Nanobody design against an ArsC family protein

The starting design is a 112-residue nanobody (VHH), modelled with all three CDR loops against an ArsC family protein from the Terrabacteria group. Structures and outcomes alike come from comparing computed models of the complex, and none is measured.

Target sequence: MRILIGLKRCSTCKNVEKILKDKNLVYEYREIDKHRPTKDELSAWAKNYGVPLSKLFNTSGVIYREQHLAERRKSMSEDEQIELLAGNGMLVKRPILLSDEPGEPSILVGRDISKKIDAANAVSTAKN

Starting nanobody: EVQLVESGGGLVQAGGSLRLSCVASGITGSIYVAAWYRQPPGNERDWVATISLSGTKYADSVKGRFTVSRDNAKNTLYLQMNSLEPEDTATYYCWDLDRNIWGQGTLVTVSS

Structure prediction before any mutation:
Amino acid sequence: MRILIGLKRCSTCKNVEKILKDKNLVYEYREIDKHRPTKDELSAWAKNYGVPLSKLFNTSGVIYREQHLAERRKSMSEDEQIELLAGNGMLVKRPILLSDEPGEPSILVGRDISKKIDAANAVSTAKN
Amino acid sequence: EVQLVESGGGLVQAGGSLRLSCVASGITGSIYVAAWYRQPPGNERDWVATISLSGTKYADSVKGRFTVSRDNAKNTLYLQMNSLEPEDTATYYCWDLDRNIWGQGTLVTVSS
Repeated sequence: MRILIGLKRCSTCKNVEKILKDKNLVYEYREIDKHRPTKDELSAWAKNYGVPLSKLFNTSGVIYREQHLAERRKSMSEDEQIELLAGNGMLVKRPILLSDEPGEPSILVGRDISKKIDAANAVSTAKN
Repeated sequence: EVQLVESGGGLVQAGGSLRLSCVASGITGSIYVAAWYRQPPGNERDWVATISLSGTKYADSVKGRFTVSRDNAKNTLYLQMNSLEPEDTATYYCWDLDRNIWGQGTLVTVSS
């Protein structure tokens, strides 16, 4: 099973959707603006899935640049950064792909998704 | 702190039924994809069933005998196990894909 977390209007998210569909890979779509990542989810992605907090920020976004978050984050704790992400879903990097499929990475973020999705040749756990 | 707690395991005779529960606590939001796994004694953990917002999937070995369901109001997942066989003996675990969190497991022993 796969969850693709993103925005329908986002070009990078649309590209990942096209790749998944062209490869006949089954996924659930989660709209990040309708179902915003919560504090407990963001903490789990950082701690349980091991995603660096720097990769969870949408660094190309207007809010990130205008609030000078590249500099401000240097003085923030991990909990403070997670609170910031939880408070504004548009600060969260997109797309995010979660997977339990054998031979696939458990979590991929942003441009890493298109680069590494070819690992989806792994046999489905439903067959084994 | 998010936790998953399984319950409902025990000793049952072949042909019997059990219903397992997995209660999630500390969740702010929804469980979008969850799964049941089992680990037979001395073996690796095997996938059993998955439930998502769009449907359910089952391992071939349990299809037609096991049913996964959920109660979103209680943040609880269920595994209904019917027509149990000795080969179903295992520790059963629930897993939240979104958070990569496992429960502690509940032991099911099926006697012949």

Numbering runs sequentially along each chain, without an antibody scheme. In CDR1, T28 hydrogen-bonds to target T38 and D40, Y32 lies against target R30, and V33 meets target M1 and I3. CDR2 gathers around target M1 and E28. In CDR3, L97, D98, R99 and N100 form hydrogen bonds along the target helix carrying W45, N48 and Y49, while binder D98 and R99 make salt bridges with target R30 and D40, respectively. Each variant is compared with the parent sequence, meaning the best design so far.

1. V33D is expected to reduce affinity sharply. The valine rests on target M1 and I3, whereas the aspartate variant cannot be placed reliably. Burying a charge against these nonpolar side chains is probably costly. The parent sequence keeps V33.

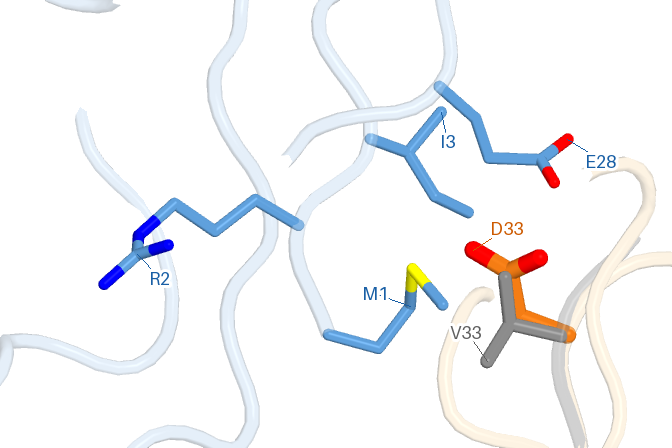
V33D overlaid on the parent pose near target M1, I3 and E28, with the old side chain gray, the new one orange and target residues blue. Only one of the repeated predictions is pictured each time, with dashes for its possible hydrogen bonds; the text follows the consensus of the predictions, so the two can differ.

2. With G55A, predicted affinity increases. The glycine has no consistent partner, and the alanine just grazes target M1. Elsewhere, binder K57 gains a salt bridge to target E101 and binder L97 reaches target L98, while binder S52 loses its packing against target E28. The methyl group may help mainly by restricting the loop's flexibility. This variant becomes the parent sequence.

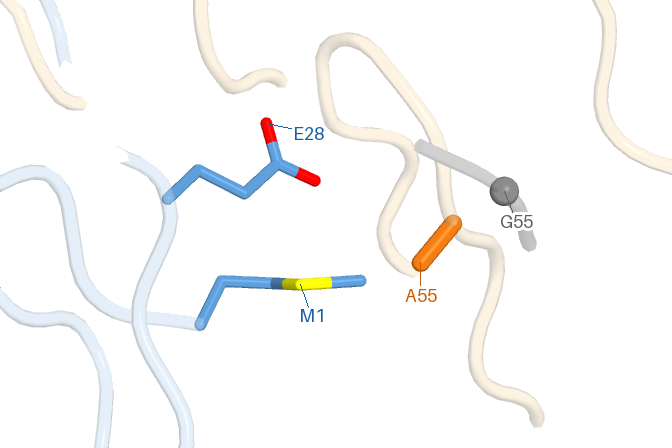
G55A beside target M1 and E28.

3. S52N is expected to be a much weaker binder. The serine touches target M1 and hydrogen-bonds to target E28, but with asparagine no dependable binding mode emerges. A longer amide may not fit where the small hydroxyl meets the carboxylate. S52 stays.

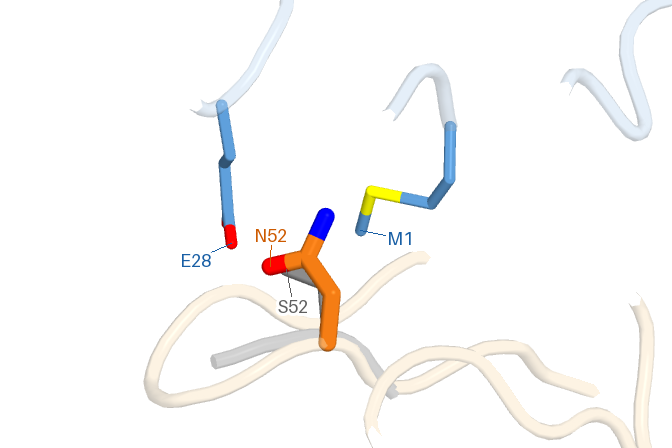
S52N overlaid on the parent pose, with target M1 and E28.

4. T50N and L97I together send computed binding far down. In the parent, T50 contacts target M1 and hydrogen-bonds to target D100. Binder L97 makes a backbone hydrogen bond to target Y49 and lies along target L98, S99 and D100. The variant's placement is uncertain, and the loss cannot be assigned to either mutation. Both are dropped.

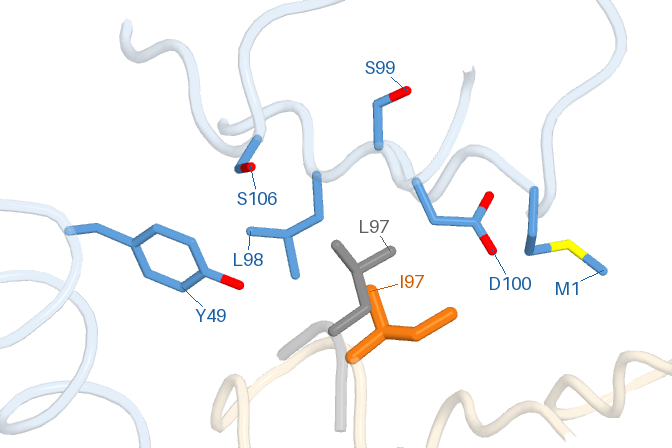
L97I among target M1, Y49, L98, S99, D100 and S106.

5. The predicted effect of T50F is strongly negative. The ring packs against target M1 and E28 but cannot make threonine's hydrogen bond to target D100. Although binder Y37 picks up a bond to that aspartate, binder K57 loses its salt bridge and binder S52 loses contact with target M1. The added bulk seems to disturb its CDR2 neighbours, and T50 is retained.

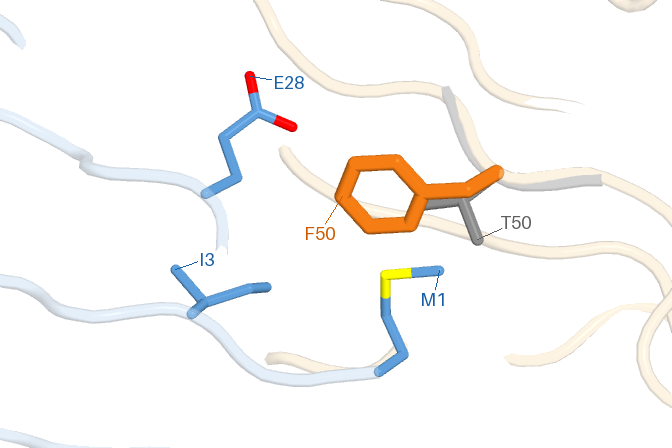
T50F near target M1, I3 and E28, with the old binder overlaid on the new pose.

6. V33L is expected to enhance affinity greatly. The side chain trades contacts with target M1 and I3 for target L98 and S99. Binder Y32, T50 and L97 gain packing against target E41, D100 and S106, respectively. Binder S52 and W95 lose some packing, and binder D98 loses its salt bridge to target R30. A longer aliphatic side chain plausibly seats the loops better despite these losses. L33 joins the parent sequence.

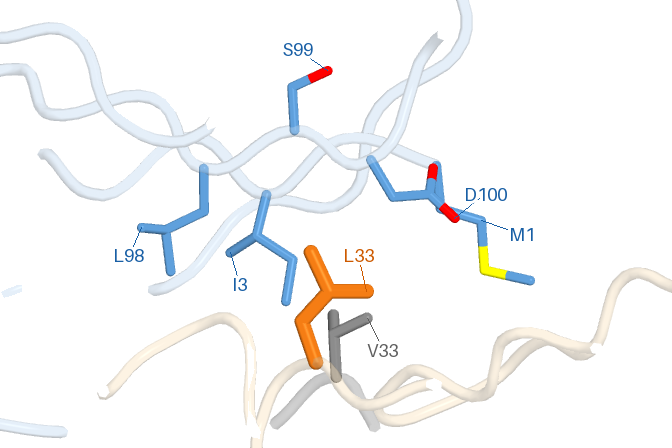
V33L with target M1, I3, L98, S99 and D100.

7. L53M leaves predicted affinity about the same. Leucine only brushes target E28, while methionine lies against target I3, E28 and R30 and makes a backbone hydrogen bond to the glutamate. The contacts do not explain why this brings no gain. The parent sequence keeps L53.

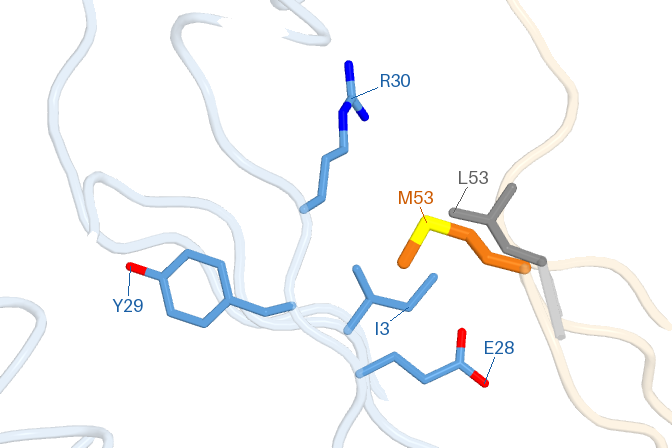
L53M alongside target I3, E28, Y29 and R30.

8. With L97Y, predicted affinity decreases steeply. Tyrosine keeps the backbone bond to target Y49 and adds hydrogen bonds to target S106 and the backbone of target S99, but it loses contact with target L98. The new bonds may not repay the cost of fitting a large, partly polar ring here. The mutation is discarded.

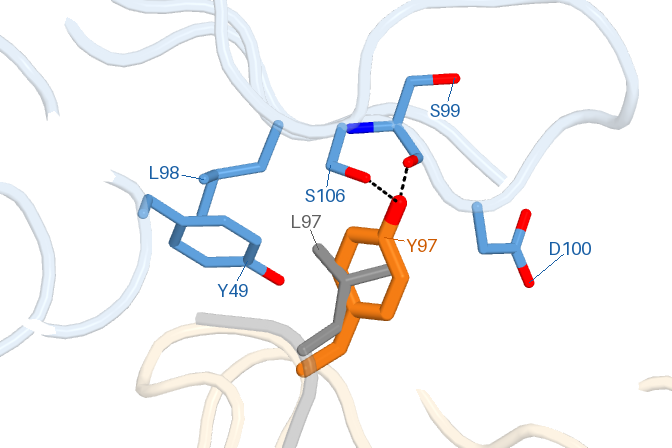
L97Y with target Y49, L98, S99, D100 and S106.

9. The variant combining L33F and D98Y is expected to be a far weaker binder. In the parent, L33 rests on target L98 and S99, while binder D98 hydrogen-bonds to target W45 and touches target E41 and L98. With both rings present, the model finds no convincing arrangement. Crowding is plausible, though either mutation could be responsible. Neither is kept.

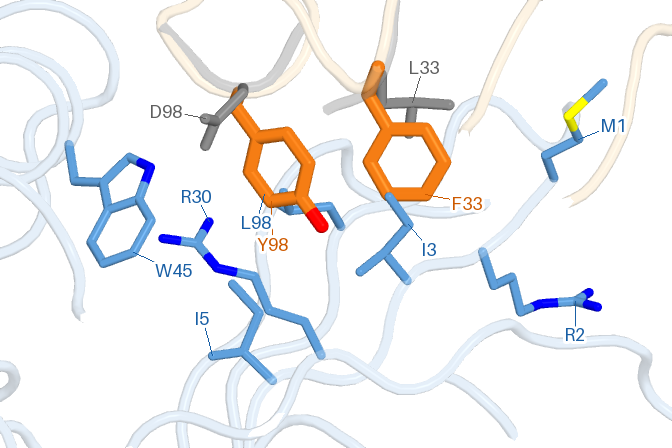
D98Y and L33F overlaid on the parent pose, near target M1, I3, R30, W45 and L98.

10. The predicted effect of S54T is roughly neutral. Threonine preserves the hydrogen bond to target E28 and adds packing there, while binder L97 loses contact with target L98. The shared hydroxyl probably makes the two residues interchangeable here. S54 remains.

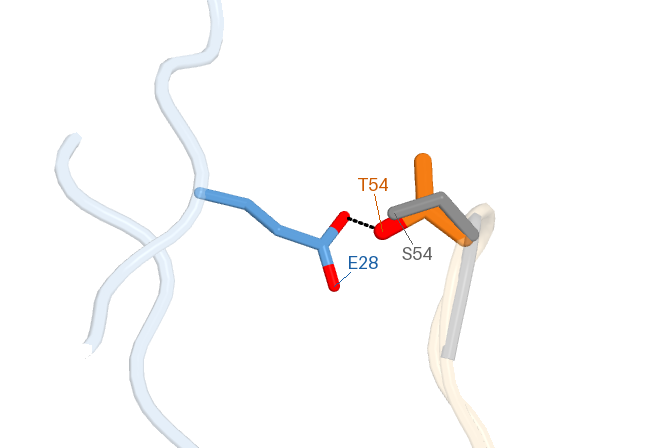
S54T next to target E28.

11. Computed binding goes down sharply with K57E and D98E. The parent's K57 pairs with target E101, and its D98 bonds to target W45 while sitting close to the like charge of target E41. The variant has no reliably modelled position. Charge reversal at 57 could create repulsion, and a longer acid at 98 could worsen it, but their effects are not separated. Both are dropped.

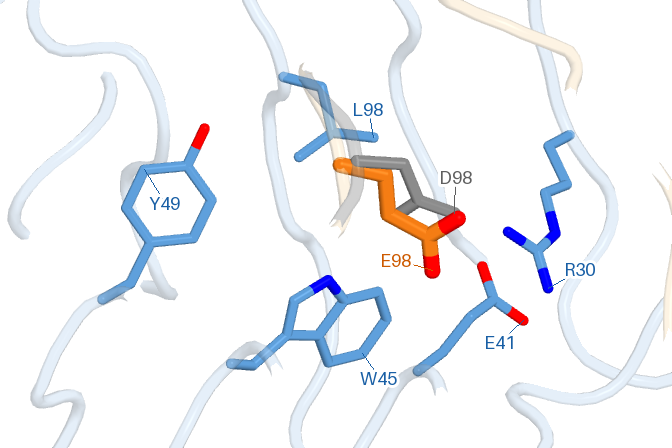
D98E overlaid on the parent pose, with target R30, E41, W45, Y49 and L98.

12. Y32D is expected to reduce affinity greatly. Tyrosine lies against target R30 and E41, and with aspartate the complex becomes uncertain. The short acid probably cannot replace the ring's packing surface and may also repel target E41. Y32 stays.

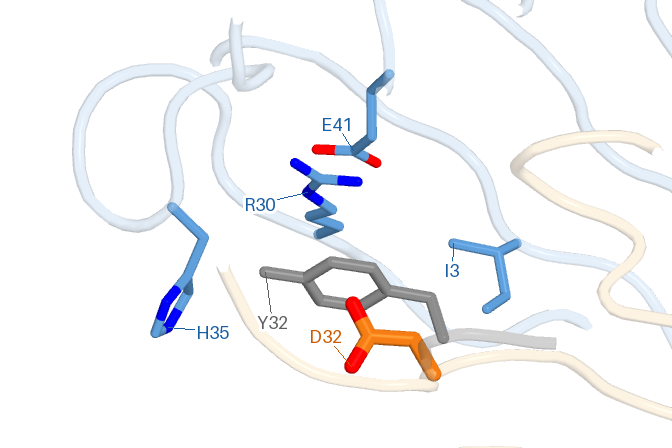
Y32D overlaid on the parent pose, with target I3, R30, H35 and E41.

13. With S30P and L97V, computed binding goes up. Neither serine nor proline at binder position 30 has a consistent target contact. Valine keeps the backbone bond to target Y49 and the packing against target D100, giving up target L98, S99 and S106. Proline may stiffen CDR1, or valine may fit more easily, but the contacts do not explain the gain and neither mutation is tested alone. Both enter the parent sequence.

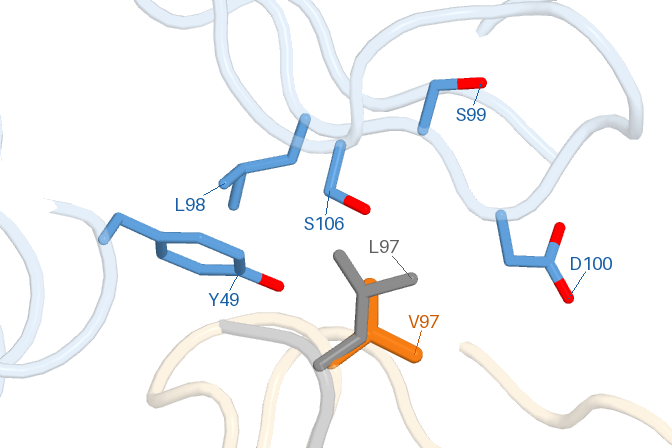
L97V with target Y49, L98, S99, D100 and S106.

14. L33Y has a negative predicted effect. Leucine contacts target M1, L98 and S99. Tyrosine contacts target M1, I3, L98 and D100, adding hydrogen bonds to the methionine and aspartate. Other loop residues gain contacts too, but binder T50 and V97 lose packing against target D100, and binder A55 loses target M1. The ring may make room for itself at its neighbours' expense. L33 is retained.

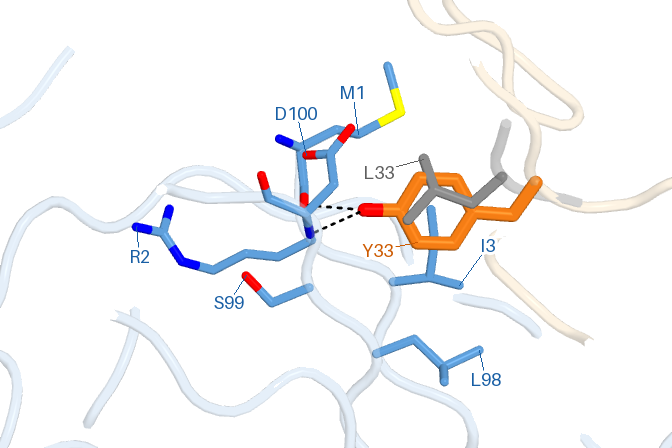
L33Y among target M1, I3, L98, S99 and D100.

15. S52D with D98T gives a large decrease in predicted affinity. The nanobody sits differently: residue 52 leaves its hydrogen bond with target E28 and only skims target Y49 and S106, while residue 98 moves from target E41, W45 and L98 to target D100. Repulsion between binder D52 and target E28 could drive the shift, although D98T may also contribute. Neither is carried forward.

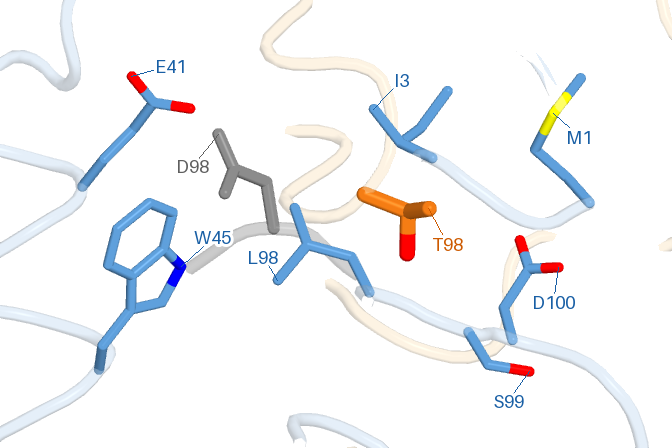
D98T with target M1, I3, E41, W45, L98, S99 and D100.

16. Y32Q is expected to be a much weaker binder. In place of tyrosine's contacts with target R30 and E41, glutamine yields no trustworthy placement. Since a neutral amide fares poorly just as aspartate does, loss of the ring is a likelier common cause than charge. The parent sequence is unchanged.

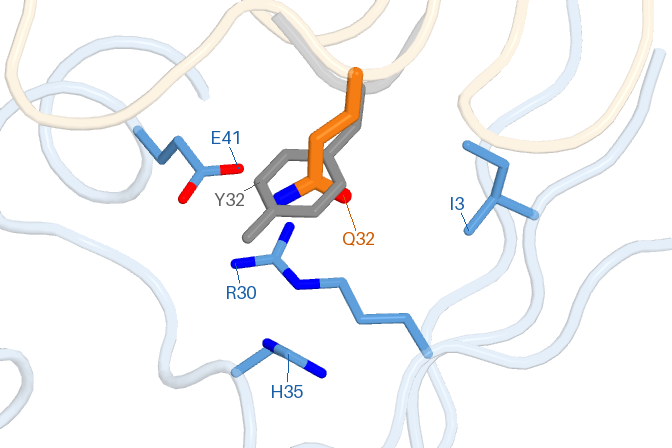
Y32Q overlaid on the parent pose, with target I3, R30, H35 and E41.

17. G26E and Y32F together are expected to reduce affinity. Binder residue 26 only grazes target D40 before and after, phenylalanine keeps the contacts with target R30 and E41, and binder S54 gains a backbone bond to target E28. These contacts do not account for the loss, which could reflect the new acid near target D40 or the missing tyrosine hydroxyl. Both mutations are dropped.

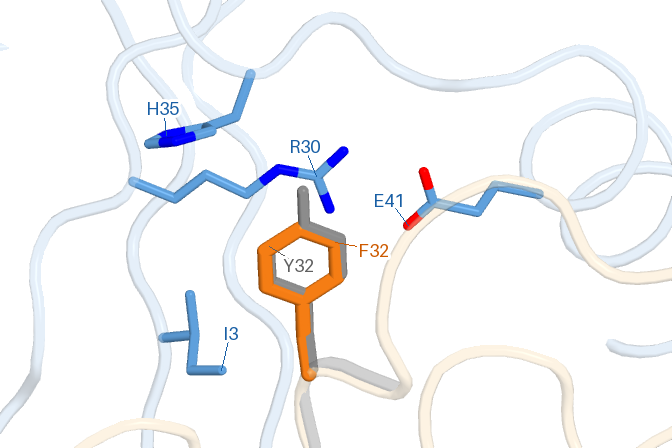
Y32F beside target I3, R30, H35 and E41.

The best design overall is variant 13, which carries S30P, V33L, G55A and L97V. It is expected to be a much stronger binder than the starting nanobody, and its interface is modelled with confidence.

Final sequence: EVQLVESGGGLVQAGGSLRLSCVASGITGPIYLAAWYRQPPGNERDWVATISLSATKYADSVKGRFTVSRDNAKNTLYLQMNSLEPEDTATYYCWDVDRNIWGQGTLVTVSS

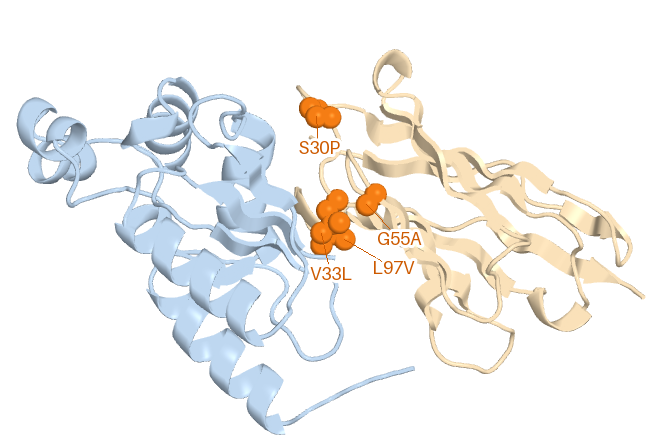
The whole final complex, with the target pale blue, the binder pale orange and side chains that differ from the start as orange spheres.

Against this target, the predictions favor closely fitted nonpolar side chains surrounded by polar partners for the target's acids. In CDR1, they favor tyrosine at 32 against target R30 and E41, and leucine at 33 against target M1, L98 and S99. Binder T28, never varied, bonds to target D40.

In CDR2, the favored arrangement uses small hydroxyl residues: threonine at 50 for target D100, and serine at 52 and either serine or threonine at 54 for target E28. Alanine is preferred to glycine at 55, lysine at 57 pairs with target E101, and position 53 accepts leucine or methionine.

In CDR3, residues 97 to 100 hold the target helix through hydrogen bonds that largely involve backbone atoms, and binder R99 pairs with target D40. Valine at 97 is favored in combination with proline at 30. Aspartate remains the choice at 98, though its replacements appear only in double mutants.

The predictions disfavor aspartate at binder position 33, loss of the ring at 32, asparagine at 52, and aromatic bulk at 33, 50 or 97, even where it adds hydrogen bonds. Less directly, they also argue against new acids facing target E28, D40 or E101.